Designing a nanobody against an HTH crp-type domain protein

This site, on an HTH crp-type domain-containing protein from Methanobacteriales, poses a problem of mixed chemistry. Helical leucines lie among polar and charged side chains, beside loops rich in acidic residues. A binder has to cover the greasy parts without stranding polar groups that give up their water. All structures and outcomes here are computed, not measured, with effects on binding read from predicted complexes and their interface scores.

Target sequence: MKVFKKKGELTRFQILAEIAKGEPHLRQKDIAEKLGITVQAVSENIKNLVDDGYVETGFGSAKYKITKRGIEKVKGEASNLRKYADNVLETMNAYKSVWPAIAREPMKAGDKIWLEMDKGTLYATKKETSAYAEVLNDAKEGEDVALIRHEGTIELELGTVTIIRLPTINQGGSRSCNLERVLEIYNTGFDKIGAMGTVSRAVADKLGIEIDFEFATPEATAAAAKRGLNVMVFAVGKMTKSITRRLDSEGITYVIKDVLNGEASED

Starting nanobody (VHH): DVQLVESGGGLVQPGGSLRLSCAASESIASIKQLAWYRQGPGEQRELVAVILLDGLAYYADSVKGRFTISRDNAKNMVYLLMSNLRPEDTAVYYCNRDSRAPWGQGTQVTVSS

This is the structural model for those sequences.
Amino acid sequence: MKVFKKKGELTRFQILAEIAKGEPHLRQKDIAEKLGITVQAVSENIKNLVDDGYVETGFGSAKYKITKRGIEKVKGEASNLRKYADNVLETMNAYKSVWPAIAREPMKAGDKIWLEMDKGTLYATKKETSAYAEVLNDAKEGEDVALIRHEGTIELELGTVTIIRLPTINQGGSRSCNLERVLEIYNTGFDKIGAMGTVSRAVADKLGIEIDFEFATPEATAAAAKRGLNVMVFAVGKMTKSITRRLDSEGITYVIKDVLNGEASED
Amino acid sequence: DVQLVESGGGLVQPGGSLRLSCAASESIASIKQLAWYRQGPGEQRELVAVILLDGLAYYADSVKGRFTISRDNAKNMVYLLMSNLRPEDTAVYYCNRDSRAPWGQGTQVTVSS
């Protein structure tokens, strides 16, 4: 991921981005002051941007107008810059973070070891994988080990999420829930159970289903799925949007099951 | 922890009947969900029937009308009455309090002529 090979490319991007804001009466002097460069440097860059088809001049009262090609150029460069900044910040966090794992085998401080996720537990192993780290403390097989300078990507099949959409209290709450269908789904097997809302707790209590998380449930569900766990979540009515938005943003597969008694569900 | 021990399996002819028993080491009077599962050769374990404390029961489609789950809280027992058995019912049958609890040894049911 490469951003701005030359110093002039950054300045050119910054000038194009200022023009893209579409401010009326934008003067080269205004751009120069904002960027801390000379008016002559701004003028030369604008001339080049016009020549390259990123900027047009002479439109009514506007001195400069960004072209469609210019918009795409700014978006592309801005996206690359954001990705680069995110990568740097992630590297700094990983560099500083001490991560616990379970040792698959005996390890010594200073060892280079690899990482794998298995049933939601992070293991340190000498078998090479796509992610590695450095051991901070001696550990026997099965002991916790402190890891630092994690690099690479842990190879992991993401867990899936089954969302049970429950009737709202106005729809009759747990009394209007098809409890047999909930039991059928639950007993297909899940690693963790989440709940959102009061009706969800009532249904779980009626069926003897133990809830693993009921606070920050969208976040907890996403975290569990990212560790490879399959999660069932009870959600009431429109609360499903809160969790599906989070799951969508993290690329987590889910299905929604409606369990309204005897009727098709309402969206 | 409640220990659940399955028994009553055996060899039976197609169309026959068999009653499985599940003995609990402690009182089941407060256990809301008790269930029977089965696992055929090379297959994943699947739910067969579940019974709640209030008597609500659910059955897998493959066994509806042929199997009956019951519980006797006074004797700490769960039963599965299997009727009109078919070769595809051949499996190891397990009793459990829910799908997330540790599994026992199970009891083998073989339906064969």
């Amino acid at each position: 991921m490469k951003v701005f090979k030359k110093k002039g490319e950054l300045t050119r991007f910054q000038i194009l981005a200022e023009i893209a804001k579409g401010e009326p009466h934008l003067r080269q002097k205004d751009i120069a002051e904002k960027l801390g460069i000379t008016v002559q440097a701004v003028s030369e860059n604008i001339k080049n941007l016009v020549d390259d088809g990123y900027v047009e001049t002479g439109f009514g009262s506007a001195k400069y107008k960004i072209t469609k090609r210019g918009i795409e150029k700014v978006k592309g460069e801005a996206s690359n810059l954001r990705k680069y900044a995110d990568n740097v910040l992630e590297t700094m966090n990983a560099y500083k973070s001490v991560w616990p794992a379970i040792a698959r085998e005996p390890m010594k401080a200073g060892d280079k070891i690899w990482l794998e996720m298995d049933k939601g537990t992070l293991y340190a192993t000498k078998k090479e994988t796509s992610a590695y780290a450095e051991v901070l403390n001696d550990a026997k097989e099965g002991e916790d080990v402190a890891l630092i300078r994690h690099e690479g990507t842990i190879e992991l099949e993401l867990g899936t999420v089954t969302i049970i959409r429950l009737p709202t209290i106005n729809q009759g709450g747990s009394r209007s829930c098809n409890l047999e269908r909930v039991l059928e789904i639950y007993n297909t097997g899940f690693d963790k159970i989440g709940a959102m809302g009061t009706v969800s707790r009532a249904v779980a209590d009626k069926l003897g289903i133990e809830i693993d998380f009921e606070f920050a449930t969208p976040e907890a569900t996403a975290a569990a799925a990212k560790r490879g766990l399959n999660v069932m979540v009870f959600a009431v009515g429109k609360m499903t949007k809160s969790i599906t938005r989070r799951l969508d943003s993290e690329g987590i597969t889910y299905v929604i099951k409606d369990v309204l008694n005897g009727e098709a569900s309402e969206d | 922890d409640v220990q659940l021990v399955e028994s009553g399996g055996g060899l039976v002819q197609p169309g026959g009947s068999l009653r499985l028993s599940c003995a609990a080491s402690e009182s089941i009077a407060s256990i809301k969900q008790l269930a029977w599962y089965r696992q055929g050769p090379g297959e994943q374990r699947e739910l067969v029937a579940v019974i709640l404390l209030d008597g609500l029961a659910y059955y897998a489609d493959s066994v509806k009308g042929r199997f009956t789950i019951s519980r006797d809280n006074a004797k700490n027992m769960v039963y599965l009455l299997m009727s009109n058995l078919r070769p595809e019912d051949t499996a190891v049958y397990y009793c459990n309090r829910d799908s997330r609890a540790p599994w026992g040894q199970g009891t083998q049911v073989t339906v064969s002529s």

Numbering is sequential along each chain and follows no antibody scheme. Every replacement is in the binder, and the residues it contacts are the target's. Each step is compared with the parent, the best design so far, and its replacements are kept only if the variant is superior.

Step 1. R100H changes a CDR3 arginine that hydrogen-bonds to the target's Y186 and the backbone of E210 and forms a salt bridge with D212. The variant is far inferior by the score and cannot be placed reliably on the target. Histidine is shorter and mostly uncharged, so it probably cannot reach across this acidic loop or pair with its charge.

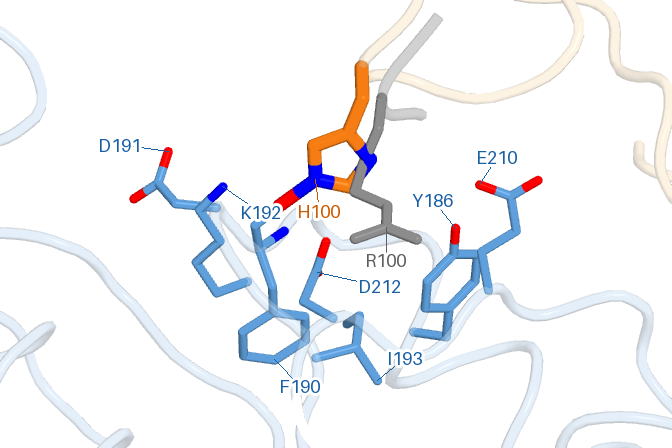
R100H near the target's Y186, E210 and D212, with the old side chain gray, the new one orange and target residues blue. In every panel, a dashed line is a polar contact in that particular model; the text follows the consensus of the predictions, so the two can differ.

Step 2. Q33R, L52F and D98N come together. In CDR1, Q33 hydrogen-bonds to the target's N187 and the backbone of L207; in CDR2, L52 rests against L183 and L207; in CDR3, D98 only grazes Y186. The score puts this variant far below the parent, and its binding mode is uncertain. Two larger side chains may crowd the surface around L207, but no single replacement can be blamed.

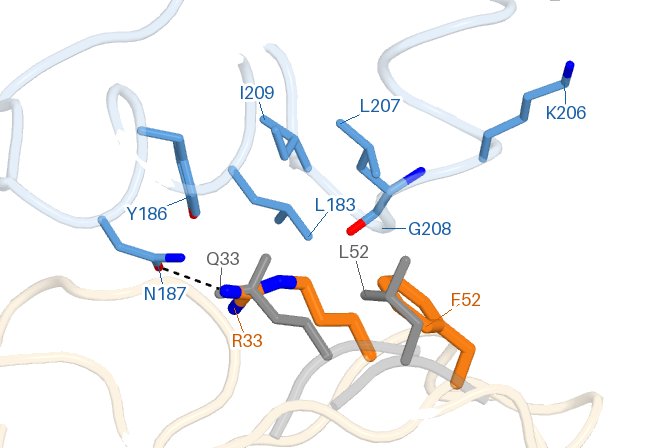
Q33R and L52F with the target's L183, N187 and L207.

Step 3. Y58L replaces a CDR2 tyrosine that lies against the target's E180 and E184. The two designs are about level by the score, so the parent stays. Leucine keeps the contact with E180 and gives up E184, which suggests that the tyrosine's ring and hydroxyl add little here that a smaller nonpolar group cannot supply.

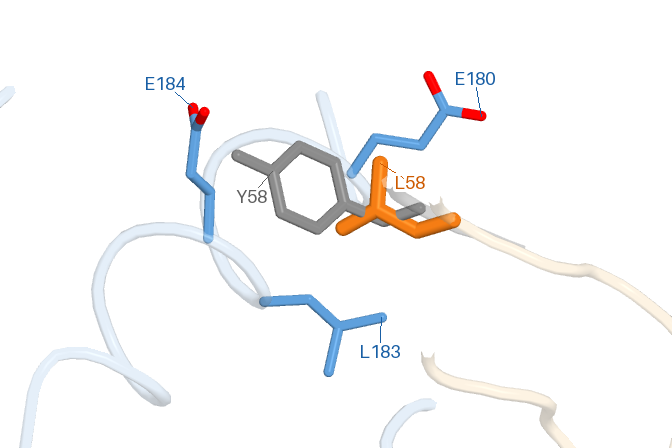
Y58L beside the target's E180, L183 and E184.

Step 4. Q33E and R100F alter the glutamine bonded to the target's N187 and L207 and the arginine bonded to Y186, E210 and D212. By the score the pair is far inferior, with no dependable model of the complex. Glutamate cannot donate a hydrogen bond as glutamine does, and phenylalanine cannot form a salt bridge. Both changes also make the binder more negative against an acidic site, and either could account for the loss.

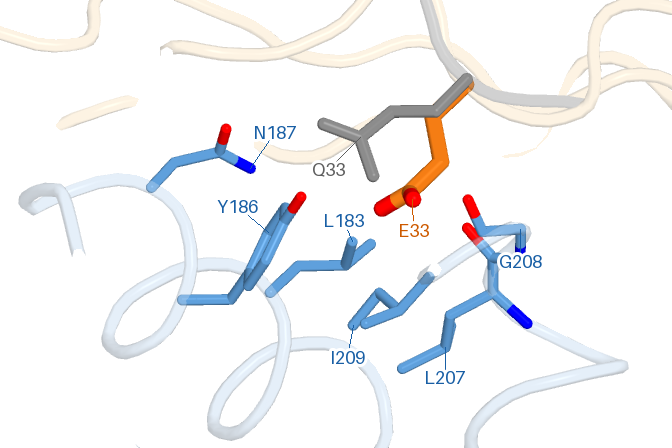
Q33E near the target's N187 and L207, with the variant laid onto the parent's pose.

Step 5. D98Y puts a large aromatic side chain where aspartate just brushes the target's Y186. The result is far inferior to the parent by the score, and the prediction does not settle on an orientation. So faint a contact does not explain the loss. Aspartate may help shape CDR3, or tyrosine may simply not fit.

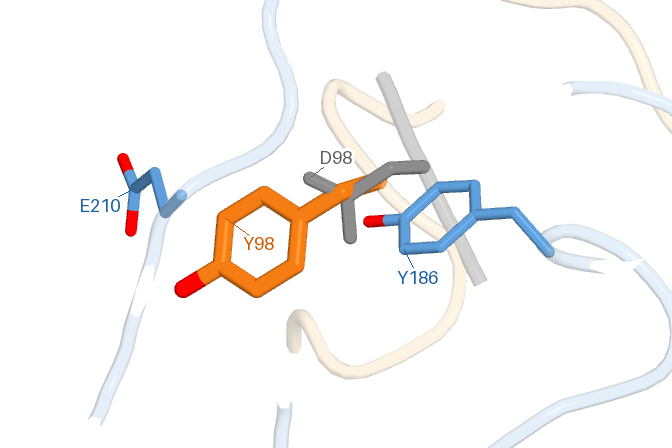
D98Y with the target's Y186 and E210.

Step 6. Q33L and D98N remove the glutamine that bonds to the target's N187 and L207 and neutralize the aspartate at the edge of Y186. The score falls far short of the parent's, and no trustworthy placement emerges. Leucine cannot make the glutamine's hydrogen bonds, and this parent may be unable to spare them, although D98N could also contribute.

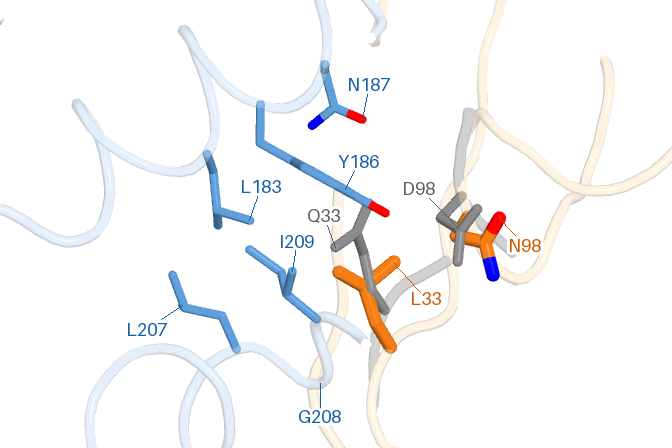
Q33L and D98N with the target's Y186, N187 and L207.

Step 7. Q33L is now paired with Y58F, which takes the hydroxyl from the ring lying against the target's E180 and E184. Q33 is still the partner of N187 and L207. This combination proves far inferior by the score, and its docking is unresolved. Since position 58 accepts leucine in step 3, suspicion falls on losing Q33 in this setting, though that replacement is not isolated.

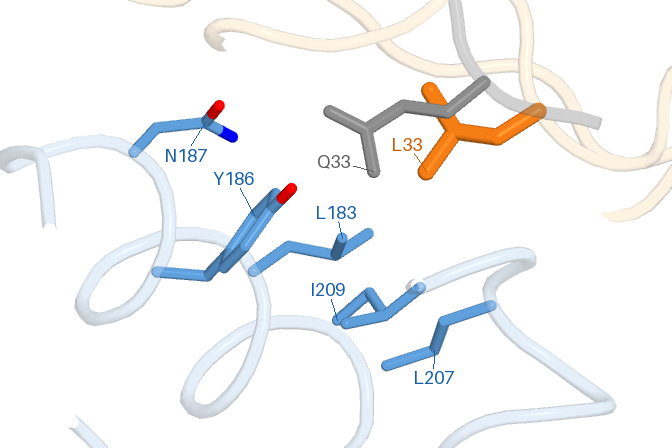
Q33L among the target's L183, N187 and L207.

Step 8. R100M substitutes a long, flexible, neutral side chain for the arginine that engages the target's Y186, E210 and D212. The parent remains far superior by the score, and the variant has no reliable position. Methionine keeps much of the reach but lacks the charge and hydrogen-bond donors. Taken with step 1, this points to the guanidinium group as the useful part.

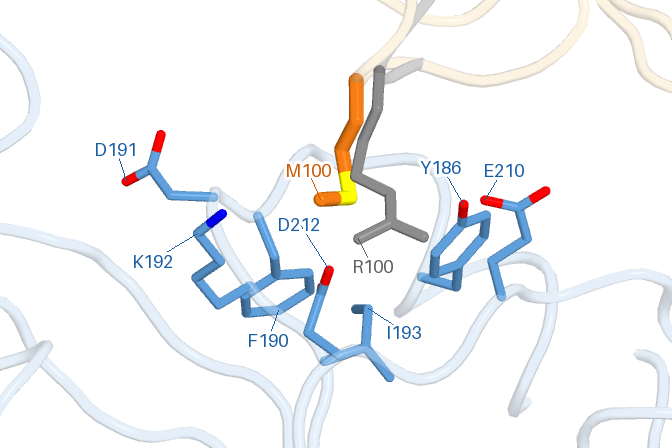
R100M with the target's Y186, E210 and D212.

Step 9. Y58N, D98Q and R100Y change the tyrosine against the target's E180 and E184, the aspartate skimming Y186, and the arginine linked to Y186, E210 and D212. Together they are far inferior by the score and leave the complex poorly defined. Tyrosine can donate a hydrogen bond but offers D212 no countercharge. Losing arginine could be enough, so little can be learned about the other two replacements.

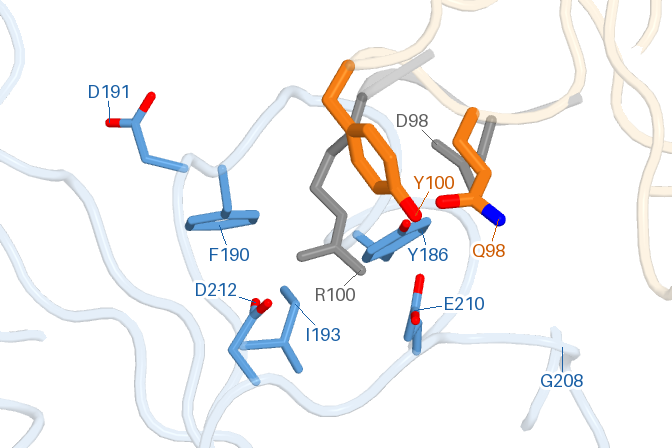
R100Y and D98Q near the target's Y186, E210 and D212, with the variant laid onto the parent's pose.

Step 10. Q33L comes with S99G. The glutamine bonds to the target's N187 and L207, while S99 in CDR3 makes only glancing contact with Y186 and N187. The score marks the variant as far inferior, and its arrangement on the target is in doubt. Glycine may loosen the loop, and it offers no side chain to make up for the lost hydrogen bonds.

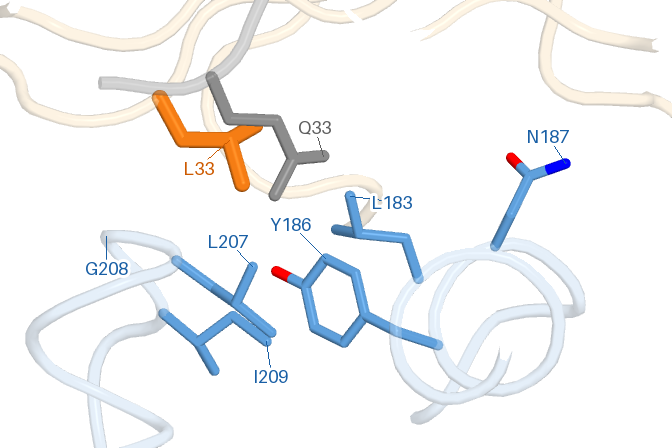
Q33L with the target's L183, Y186, N187 and L207.

Step 11. Q33Y, L56K and R100I span all three CDRs. Q33 bonds to the target's N187 and L207, L56 in CDR2 lightly touches L179 and E180, and R100 holds Y186, E210 and D212. The outcome is a far inferior score with no credible binding geometry. Isoleucine supplies none of arginine's polar interactions, a likely cause that masks whatever the other replacements do.

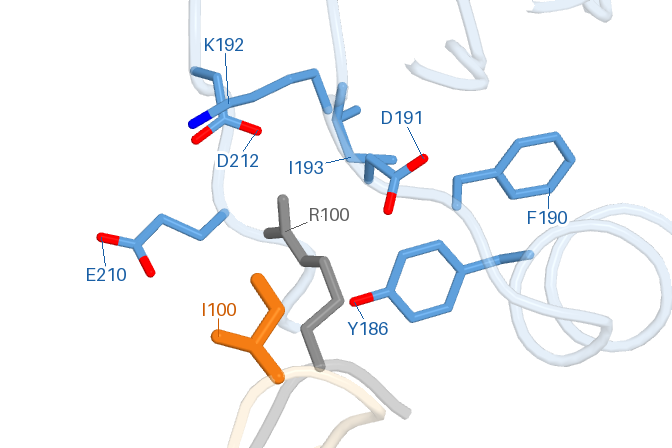
R100I near the target's Y186, E210 and D212, with the variant laid onto the parent's pose.

Step 12. K32L replaces a CDR1 lysine that hydrogen-bonds to the backbone of the target's D205 and lies along G208. This single change is far inferior by the score, and the binder's placement becomes unreliable. Leucine has no amine to offer the backbone and no positive charge to complement the nearby acid, which plausibly explains the drop.

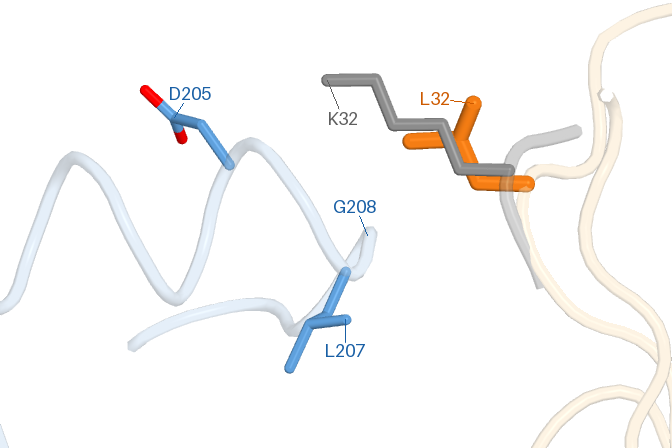
K32L beside the target's D205, L207 and G208.

Step 13. Y58M and D98P replace the tyrosine against the target's E180 and E184 and the aspartate that scarcely meets Y186. The variant comes out far inferior by the score, without a well-defined complex, so the starting design is still the parent. Proline restricts the backbone and may distort CDR3 just ahead of R100. It is the likelier cause given the tolerance seen in step 3, but the two effects are not separated.

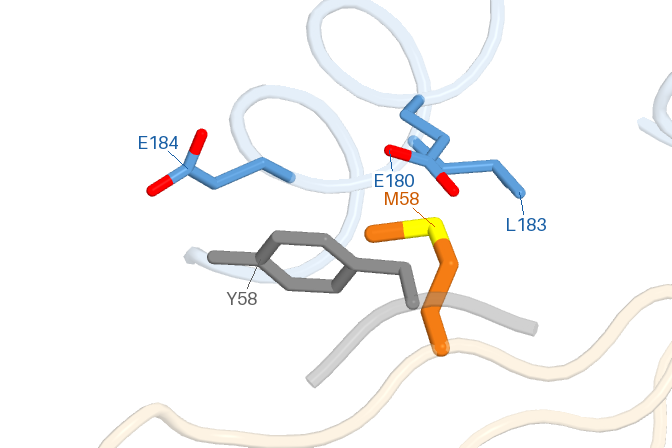
Y58M with the target's E180, L183 and E184.

Step 14. A57I and S99F enlarge two small residues: A57 in CDR2, which grazes the target's E180, and S99, which grazes Y186 and N187. The variant is superior by the score and becomes the parent. F99 spreads over Y186, N187, G189 and F190, I57 remains marginal at E180, and the binder's L56 settles against L179. The added coverage from CDR3 is the most visible explanation, though I57 could help indirectly by positioning CDR2.

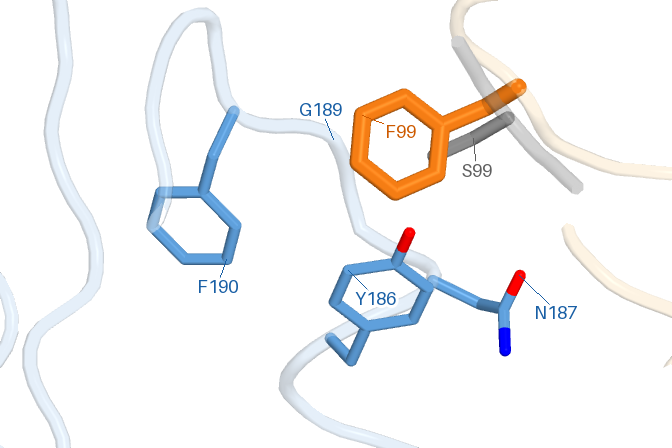
S99F with the target's Y186, N187, G189 and F190.

Step 15. Q33L, Y58F and F99I are made on the new parent. Here Q33 bonds to the target's N187 and L207, Y58 leans on E184, and F99 covers Y186, N187, G189 and F190. The score finds the trio superior, and all three are carried forward. L33 nestles against L183 and L207, F58 lies across L179, E180 and L183, and I99 keeps Y186 and N187. The binder's D98 now presses on Y186, while its L47 loses contact with N187 and its L56 eases away from L179. Compare step 7: the same Q33L and Y58F are far inferior there, and that variant differs only in lacking I57 and I99. One or both isoleucines may support a fit in which covering the target's leucines repays the lost hydrogen bonds.

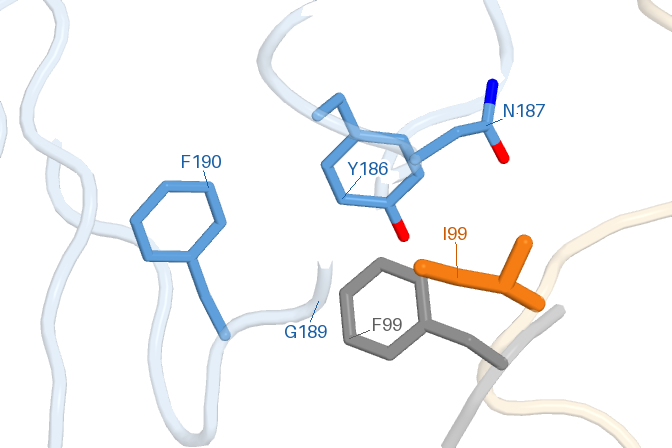
F99I with the target's Y186, N187, G189 and F190.

Step 16. L56E puts an acid in place of a leucine that now only brushes the target's L179. By the score it is superior, and it is kept. E56 forms a salt bridge with K206, and two more appear, from the binder's D54 to K206 and from its K32 to D205. Little nonpolar contact is sacrificed, and the new charge pairing probably draws CDR2 and CDR1 into a better fit along this helix.

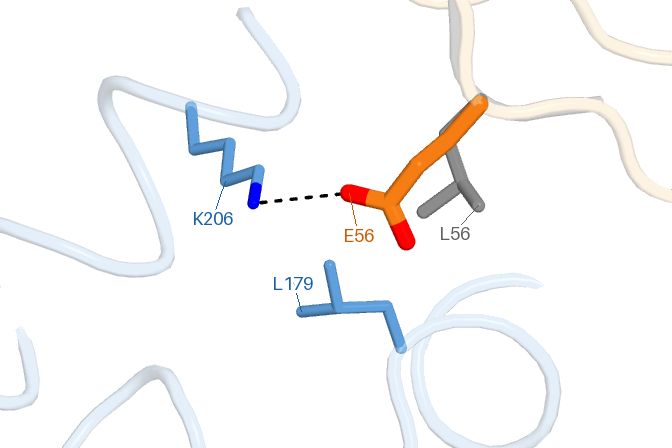
L56E with the target's L179 and K206.

The best design overall comes from step 16 and carries Q33L, L56E, A57I, Y58F and S99I. It is far superior to the start by the score, although its predicted interface is only moderately confident.

Final sequence: DVQLVESGGGLVQPGGSLRLSCAASESIASIKLLAWYRQGPGEQRELVAVILLDGEIFYADSVKGRFTISRDNAKNMVYLLMSNLRPEDTAVYYCNRDIRAPWGQGTQVTVSS

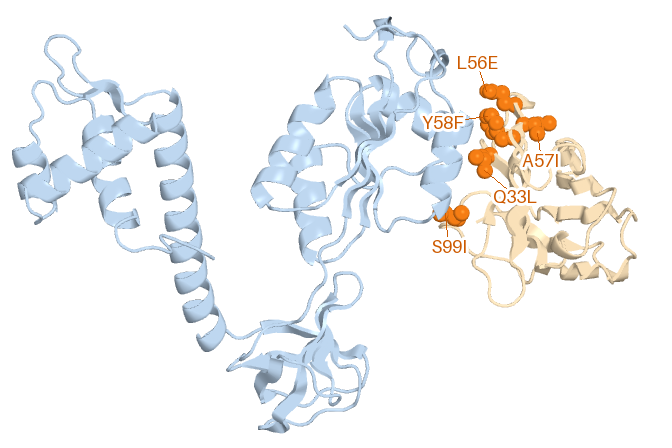
The whole final complex, with the target pale blue, the binder pale orange and the side chains that differ from the start as orange spheres.

For this target, the predictions favor a nonpolar center bordered by matched charges. The binder's L33, V50, L52 and F58 cover the target's L179, L183 and L207. A sizeable hydrophobic side chain at binder position 99, isoleucine or phenylalanine, sits against the target's Y186 and N187, while framework residue Y37 gives N187 a hydrogen bond. Around this center, the binder is predicted to do best with arginine at 100 for the target's Y186, E210 and D212, lysine at 32 for D205, and acids at 54 and 56 for K206.

The predictions argue against neutral replacements at binder positions 32 and 100. They also favor keeping D98, which hydrogen-bonds to the target's Y186 in the final model, although only tyrosine is tried there alone. Leucine at 33 is favored only in the company of I57, F58 and I99, so it should not be assumed to help by itself. Like charges facing each other are also best avoided, and one such pair remains, between the binder's framework D61 and the target's E180, where no replacement has been tried.